# Interface substitutions in an antibody Fv directed at NrdH-redoxin

The target was bacterial NrdH-redoxin: MTDKVVVYTSPSCSWCRKLKSYLKAANVSFKEVDVSKDPSKAEELYRKSGQMGVPVTLVGSNVIVGFDKQKIDSLLGIH

The starting Fv, with VH and VL each numbered sequentially, was: VH: EVQLVESGGGLVQPGGSLRLSCAASGLTVSSSFMRWVRQAPGKGLEWVSLIRPSGKTHYADSVKGRFIISRHNSKNILYLQMNSLRAEDTAVYFCARMSFSEPKDVWGQGTAVTVSA VL: DIQLTQSPSFLSASVGDRVTITCRASQGINLNLAWYQQKPGRAPKLLIYAAYSPLSGVPSRFSGSGSGTVFTLTISSLQPEDFATYYCQQFKRLPFTFGQGTKLEIK

A model of the two together, with the target as the first chain:
């Protein structure tokens, strides 16, 4: 089974938009979690990543803070 | 517009108490990671306390047991109750939201606390 | 607790200079480091989050790098408005400590 990709975002986050555009261009399906409207999602982000900033990408058990293109490419096989 | 405004600072004797308030507009305190950071005169920044959206609280060791961070959700106000104050608590106290998104790190202008006999 | 040590603590430089400020963590913190600028009498301003991600509106002359335990903030061509005190903060683990600061003054 392919690992699910989850991206934690907020509406005013420009790096979140850049990351989402990159993943779409690479044909990567992902679930988006908006942390700005739901305190439980903000807490979930903190529990998963140990910090509160967005974007954060989960690839299976891997946690990627920020738009770390090299790590995203490696984990998702993007070339 | 997003704004944080601190109040409640002043001169207090050692052993005394003071409550700082931070009124928020343009952001929701109860859904944010809200913090207090202080700066002694001529010194660097020191993290003091955090309240999470869940309501869980965290403190620096230097203030643990003496300071209480809290919030009033319907008034959209963050508080810092400071008890058993010491001279080393003298500082400007900033309330701030830890940002979930660029460019939304938001700080108040600070409120001064002086602990002096 | 995770200690952050900045070097240098004080830096004198001229407009147009390239300056580099280093932050060293006592433990590995991955990319969980932020850089702040503070001008006298004002609140800190977040410049860089997650070690290298500048916030919107931050001039392109500011850049961050590093991971793990050693991080740098670089100003590629110093401008008059850049004279300030700079702080790093780690957000890997509570308490979210700050570095002691680097005061950048005009030569």
């Amino acid at each position: 089974m392919t690992d699910k990709v989850v991206v934690y975002t907020s509406p005013s986050c420009s790096w979140c938009r850049k990351l989402k555009s990159y993943l779409k261009a690479a044909n990567v399906s992902f679930k988006e979690v908006d942390v700005s409207k739901d305190p439980s999602k903000a807490e979930e982000l903190y529990r998963k990543s140990g910090q509160m900033g967005v974007p954060v990408t989960l690839v299976g058990s891997n946690v990627i803070v920020g738009f770390d293109k090299q790590k995203i490419d490696s984990l998702l096989g993007i070339h | 517009e997003v704004q944080l405004v601190e109040s409640g600072g002043g001169l207090v004797q050692p052993g005394g108490s003071l409550r700082l308030s931070c009124a928020a507009s343009g952001l929701t305190v109860s859904s944010s990671f809200m913090r207090w950071v202080r700066q002694a005169p001529g010194k660097g920044l020191e993290w003091v306390s955090l309240i999470r959206p869940s309501g869980k609280t965290h403190y620096a060791d230097s203030v643990k047991g003496r300071f209480i961070i809290s919030r009033h959700n319907s008034k959209n106000i963050l508080y810092l109750q400071m008890n058993s104050l010491r001279a080393e608590d003298t500082a400007v106290y900033f309330c701030a939201r830890m940002s979930f998104s660029e460019p939304k790190d938001v700080w108040g202008q600070g409120t001064a606390v002086t602990v002096s006999a | 607790d995770i200690q952050l040590t900045q070097s240098p603590s004080f830096l004198s430089a001229s407009v147009g200079d390239r300056v580099t400020i280093t932050c060293r963590a006592s433990q590995g913190i991955n990319l969980n480091l932020a850089w702040y600028q503070q001008k006298p009498g004002r609140a800190p301003k977040l410049l860089i989050y997650a070690a290298y991600s500048p916030l919107s509106g931050v001039p392109s002359r500011f850049s961050g790098s590093g991971s793990g335990t050693v991080f740098t903030l670089t100003i590629s061509s110093l401008q008059p408005e850049d004279f300030a005190t700079y702080y790093c903060q780690q957000f890997k683990r509570l308490p979210f400590t700050f570095g002691q600061g680097t005061k950048l003054e005009i030569k």

All structures and changes in binding were predicted by computation, and none was measured experimentally.

## The CDR3 loops and their CDR1 neighbours

The first candidate combined VH S99T and S101K in CDR-H3 and ranked worse than the starting design. VH S99 had only grazed target M52, as had VH S101 with target S10 and V54. The variant could not be placed reliably on the target. Larger side chains may have crowded the loop, although such faint contacts offered little explanation.

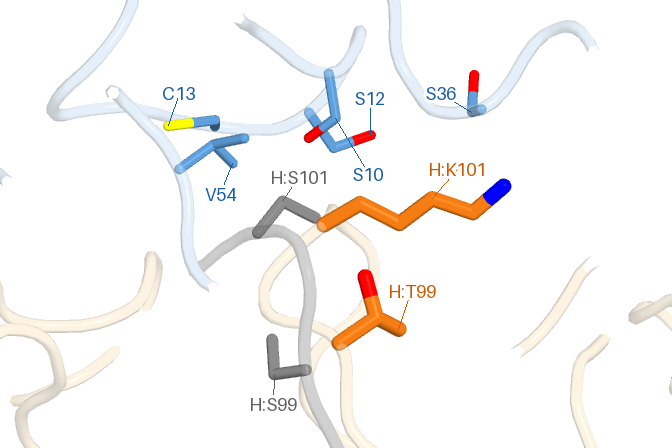
VH S99T and S101K near target S10, S12 and V54, with old side chains in gray, new ones in orange and target residues in blue. Each close-up shows one of several predicted models, with close polar atoms joined by dashes; some don't hold up in repeat predictions, and the text doesn't count them.

Pairing VH F33R in CDR-H1 with VL K92Q in CDR-L3 also weakened the modelled interaction. VH F33 had rested against target A42, Y46 and M52, whereas VL K92 had scarcely reached target G50. No dependable pose emerged. Putting a charge against a largely nonpolar patch was the likelier cause, but the substitutions were not tested separately.

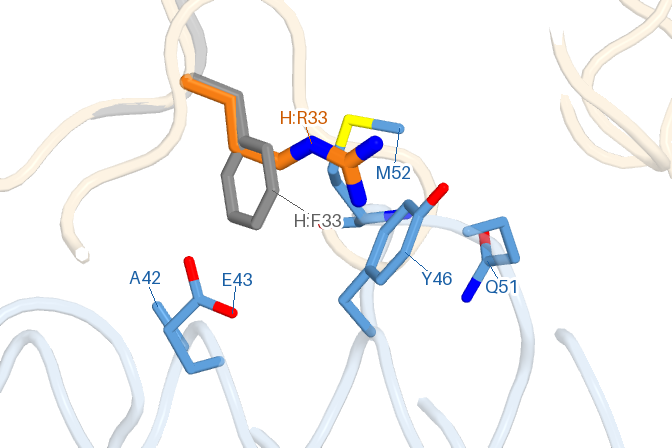
VH F33R, overlaid on the earlier pose, beside target A42, Y46 and M52.

VH M98V in CDR-H3, together with VL N32R in CDR-L1, gave a better predicted binder and became the current lead. The shorter valine preserved packing against target M52. Where VL N32 had merely brushed target Q51 and V65, arginine packed against V65 and hydrogen-bonded to the backbone of target S49, consistent with its longer reach. VH P53 also gained contact with target E43. The arginine made the more visible difference, though either substitution could have contributed.

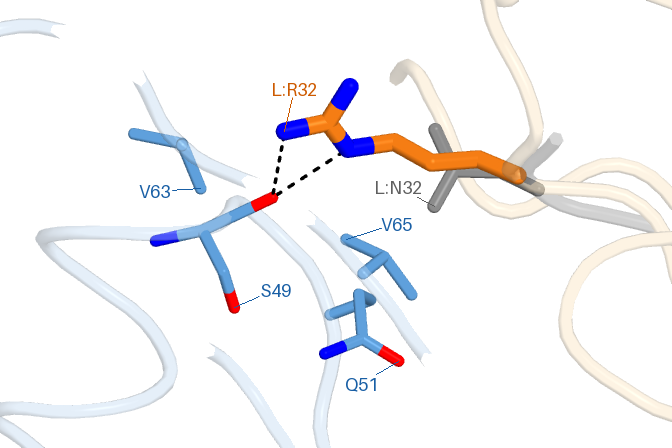
VL N32R with target S49, Q51, V63 and V65.

A candidate carrying VH E102D with VL L31K and R32S ranked below the current lead. VH E102 had formed hydrogen bonds with target S12 and S14, while the shorter aspartate only skimmed target S12 and S36. In CDR-L1, lysine largely lost the contact that leucine had made with target D68, and serine exchanged the arginine's interactions for a hydrogen bond to the backbone of target G50. Added packing by VH F33 and F100 apparently did not compensate.

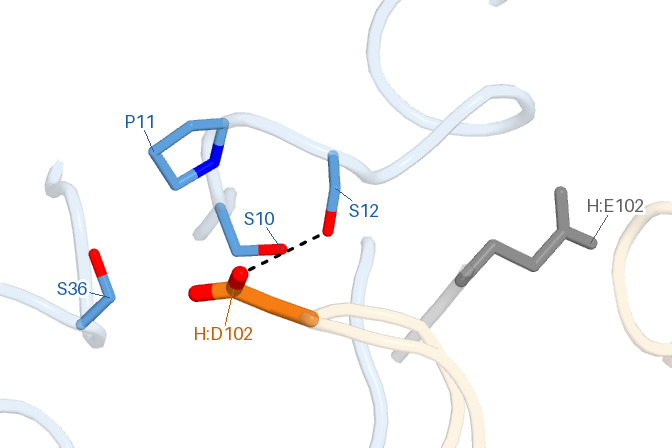
VH E102D near target S12 and S36, with the old binder overlaid on the new pose.

## The CDR2 regions and CDR-H3

The modelled interaction became weaker with VH F100Y, VL L31I and the framework substitution VL Y49R. In the current lead, these positions had packed against target G53, D68 and W15, respectively. The variant's placement was too uncertain to assign new contacts. Loss of aromatic packing between VL Y49 and the target tryptophan was one possible explanation.

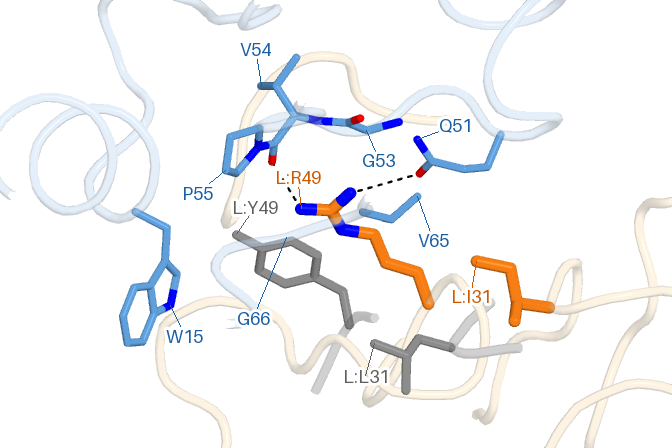
VL Y49R and L31I with target W15, G53, V54 and V65.

VH P53H in CDR-H2, combined with VH F100N, ranked far worse. The proline had lain against target P39 and E43, and the phenylalanine against target G53; afterwards, no binding geometry was predicted with confidence. Proline restricts a loop's backbone and phenylalanine supplies a broad nonpolar surface, so the pair may have sacrificed both shape and packing.

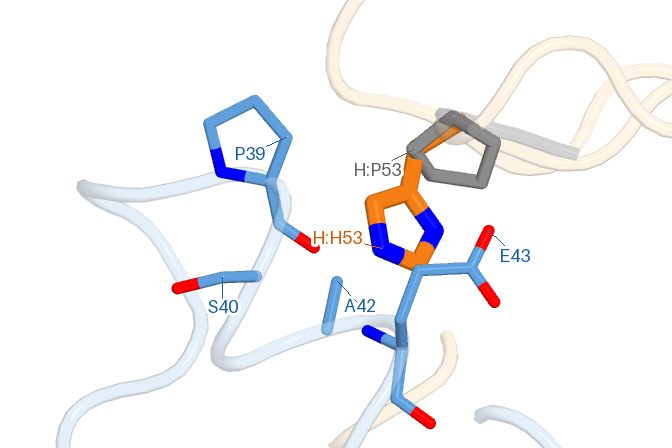
VH P53H, superimposed on the earlier pose, near target P39, A42 and E43.

Introducing VH R52L in CDR-H2 and VL S53T in CDR-L2 produced a poorer predicted binder. VH R52 had formed a salt bridge with target E43 and packed against target Y46, while VL S53 had contacted target W15. The new complex was poorly defined. Leucine cannot pair with a carboxylate, which made loss of the salt bridge a plausible cause without excluding an effect of the threonine.

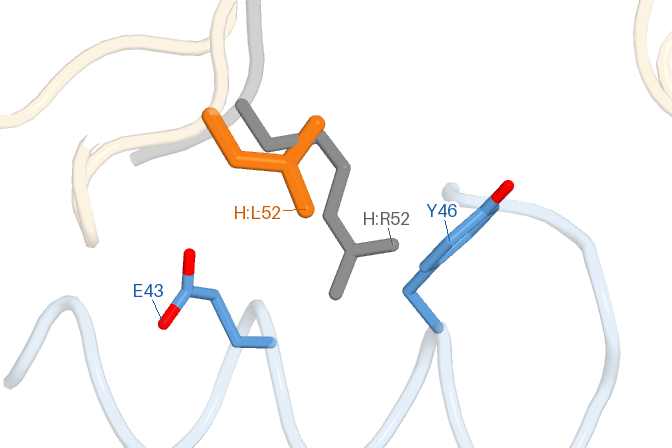
VH R52L beside target E43 and Y46.

With VH V29F in CDR-H1 and VH P103N in CDR-H3, the design ranked far better, and both substitutions were carried forward. VH P103 had hardly touched target S12, whereas asparagine packed against it and hydrogen-bonded to its backbone. Unlike proline, asparagine can donate hydrogen bonds, and it may also have let the loop adjust. Elsewhere, VH S31 gained a bond to the backbone of target S36, while VH R52 and P53 lost packing against target E43. Neither residue at VH position 29 contacted the target consistently, so any contribution there was presumably indirect.

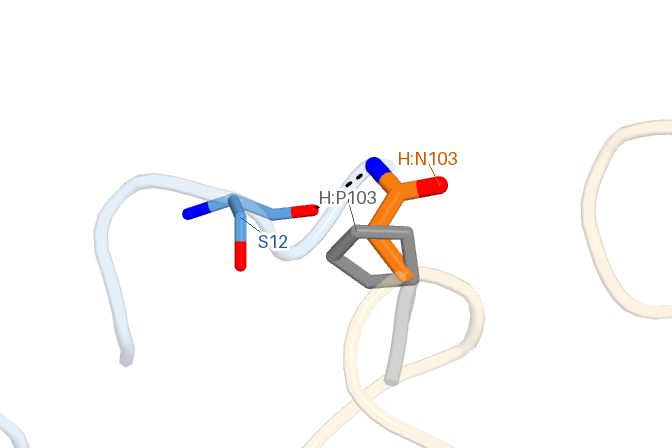
VH P103N next to target S12.

## The surface around target P39 and M52

The candidate bearing VH F33P and P53Y was a much poorer predicted binder than the current lead. It removed the ring that had covered target A42, Y46 and M52 and put a bulky residue where proline had met target P39. No reliable arrangement of the complex was found. As with VH F33R, lost aromatic packing may have mattered, although both substitutions could also have altered the backbone.

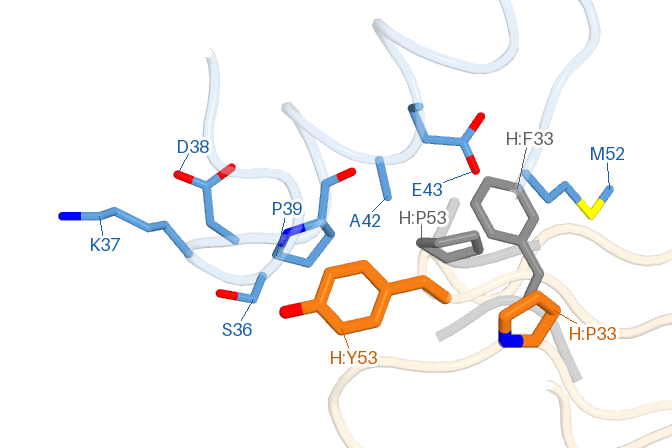
VH F33P and P53Y with target P39, A42, E43 and M52.

VH S99P with VL L31I weakened the modelled interaction. Direct contacts changed little: proline brushed target M52 and G53 where serine had made no persistent contact, and isoleucine lost a marginal contact with target D68. Further along CDR-H3, however, VH E102 lost its hydrogen bond and packing with target S14, and VH N103 its packing with target S12. This suggested that the proline had reshaped the loop.

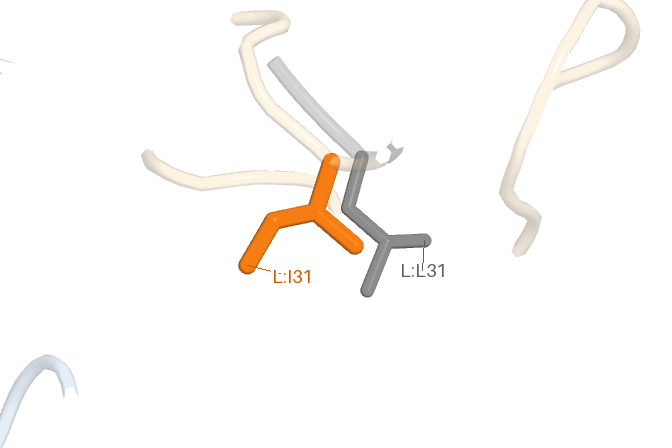
VL L31I, with the old binder overlaid on the new pose and no target residue near enough to be drawn.

Within CDR-H2, VH L50F and P53I together ranked worse. Locally, both added contacts. Phenylalanine retained target M52 and reached target Y46, while isoleucine retained target P39 and made a backbone hydrogen bond to target E43. Yet VH S31 lost its bond to target S36, and VH N103 lost both its bond and its packing with target S12. The larger residues may have gained local contact at the expense of fit in neighbouring loops.

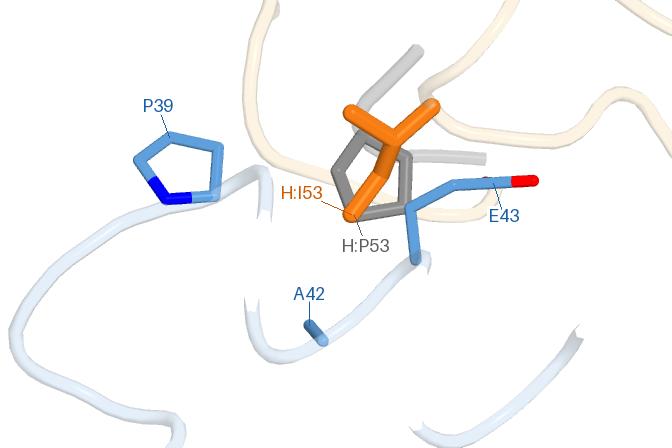
VH P53I beside target P39, A42 and E43.

## The VL contact surface and the heavy-chain loops

VH S32Y in CDR-H1 and VL S53M in CDR-L2 strengthened the modelled interaction, and this candidate became the current lead. Serine had packed only against target W15, but methionine extended to target P55, G66 and F67 as well. Its flexible, nonpolar side chain appeared well suited to this patch. The pose also shifted: VH F100 gained a backbone hydrogen bond to target S10, VH N103 switched its bond from the backbone of target S12 to that of V54, and VH S31 lost its bond to target S36. VH position 32 had no stable contact before or after, though an indirect role remained possible.

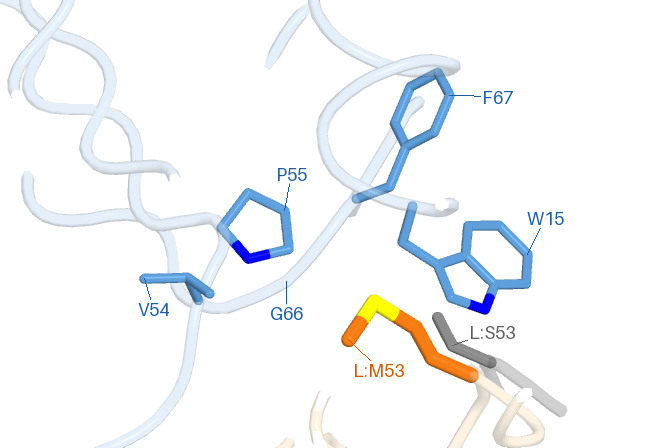
VL S53M among target W15, P55, G66 and F67.

Combining VH L50W and S101T with VL Y52F made the modelled interaction far weaker. VH L50 had packed against target M52, VH S101 had lightly touched target S10 and S12, and VL Y52 had lacked a consistent partner. The variant could not be positioned with confidence. Crowding by tryptophan would agree with the earlier result for VH L50F, but neither aromatic replacement was examined alone.

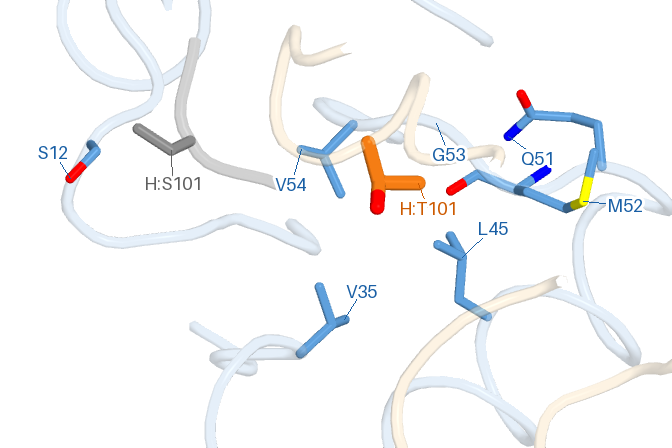
VH S101T, overlaid on the earlier pose, with target S12, V35, M52 and V54.

The light-chain candidate with VL N30D, L31N and P54L ranked better and replaced the current lead. At VL position 31, packing against target D68 gave way to a hydrogen bond from asparagine to the backbone of target V65. VL D30 lost the faint contact that N30 had made with target K71, while VL L54 kept a backbone hydrogen bond to target W15 but no longer packed against it. The unchanged VL Y52 now packed against target F67 and bonded to its backbone. Closer engagement of this stretch of target main chain probably contributed to the gain.

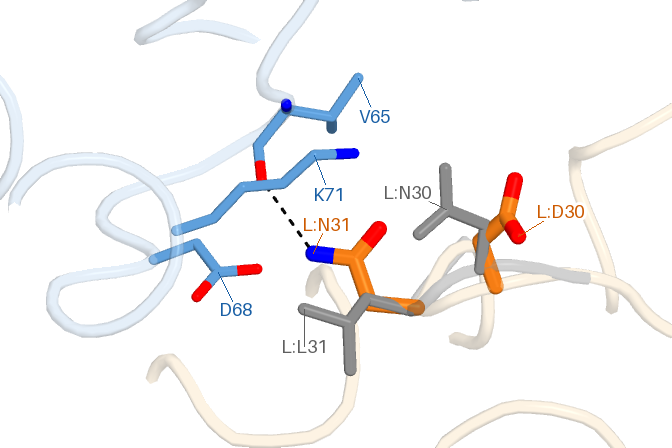
VL L31N and N30D near target V65, D68 and K71.

A poorer predicted binder resulted from VH R52Y with VL Y49F. The new VH tyrosine packed against target E43 and Y46 but could not reproduce the salt bridge. VL F49 packed against target G53 and V65, while the hydrogen bonds that tyrosine had made to target Q51 and the G53 backbone disappeared along with its hydroxyl. Packing thus seemed an inadequate replacement for polar interactions at one or both sites.

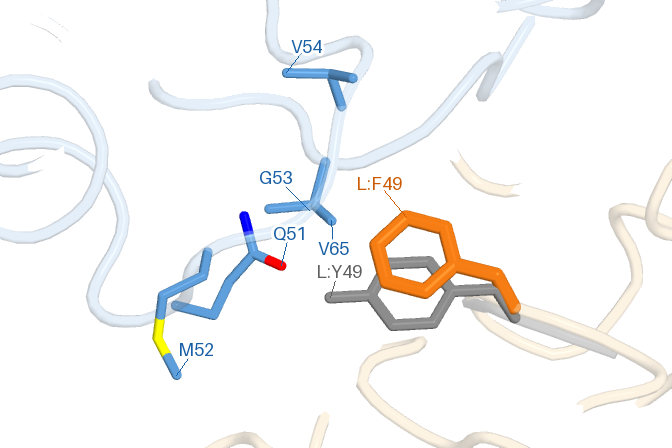
VL Y49F with target Q51, G53 and V65.

VH Y32I and P53K ranked far below the current lead. Isoleucine lost the tyrosine's slight contact with target S36, and lysine packed against target P39 and E43 where proline had met P39 and A42. These modest changes did not explain the size of the decline, which may have reflected altered loop conformations.

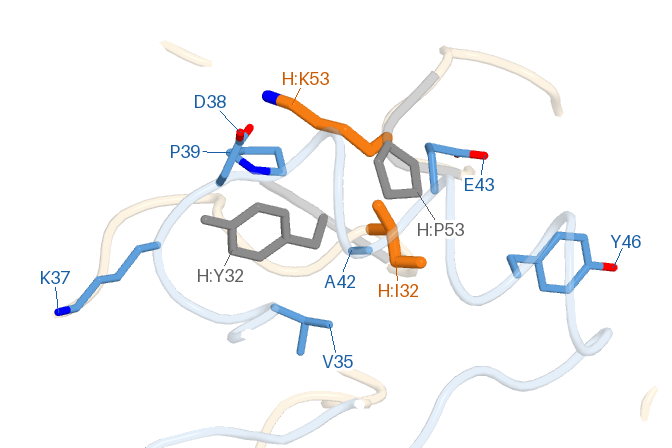
VH P53K and Y32I near target P39, A42 and E43.

## Requirements of the interface

The best design overall was the candidate that introduced VL N30D, L31N and P54L, having inherited VH V29F, S32Y, M98V and P103N and VL N32R and S53M. It ranked far better than the starting design, and its interface was predicted with confidence.

Its sequence was: VH: EVQLVESGGGLVQPGGSLRLSCAASGLTFSSYFMRWVRQAPGKGLEWVSLIRPSGKTHYADSVKGRFIISRHNSKNILYLQMNSLRAEDTAVYFCARVSFSENKDVWGQGTAVTVSA VL: DIQLTQSPSFLSASVGDRVTITCRASQGIDNRLAWYQQKPGRAPKLLIYAAYMLLSGVPSRFSGSGSGTVFTLTISSLQPEDFATYYCQQFKRLPFTFGQGTKLEIK

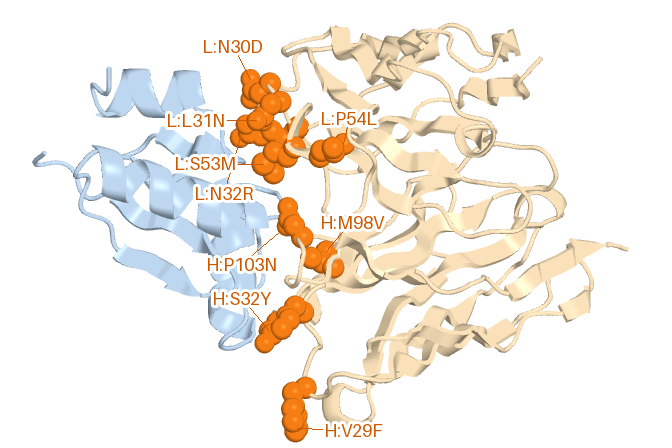
The whole final complex, with the target in pale blue, the binder in pale orange and side chains that differ from the start as orange spheres.

The predictions favored nonpolar coverage of two target patches. Around target A42, Y46 and M52, this meant an aromatic VH F33, supported at M52 by aliphatic VH L50 and V98 and by VL F96. At target W15, P55, G66 and F67, it meant a long, flexible side chain such as VL M53.

They also favored specific polar partners. Target E43 was met by a positive charge at VH R52 and by hydrogen bonds from VH S54. The target backbone was engaged by residues with amide or phenolic side chains: VH N103 at target V54, VL N31 at V65, VL Y49 at G53, and VL Y52 at F67 and D68. VL R32 and VH F100 added packing against target V65 and V35, respectively.

Because substitutions were always made in groups, preferences at single positions remained inferences. With that limit, the predictions favored keeping proline at VH 53 and leaving VH S99 through E102 intact. They disfavored aromatic bulk at VH 50 and removal of the VH F33 ring, the VH R52 charge or the VL Y49 hydroxyl.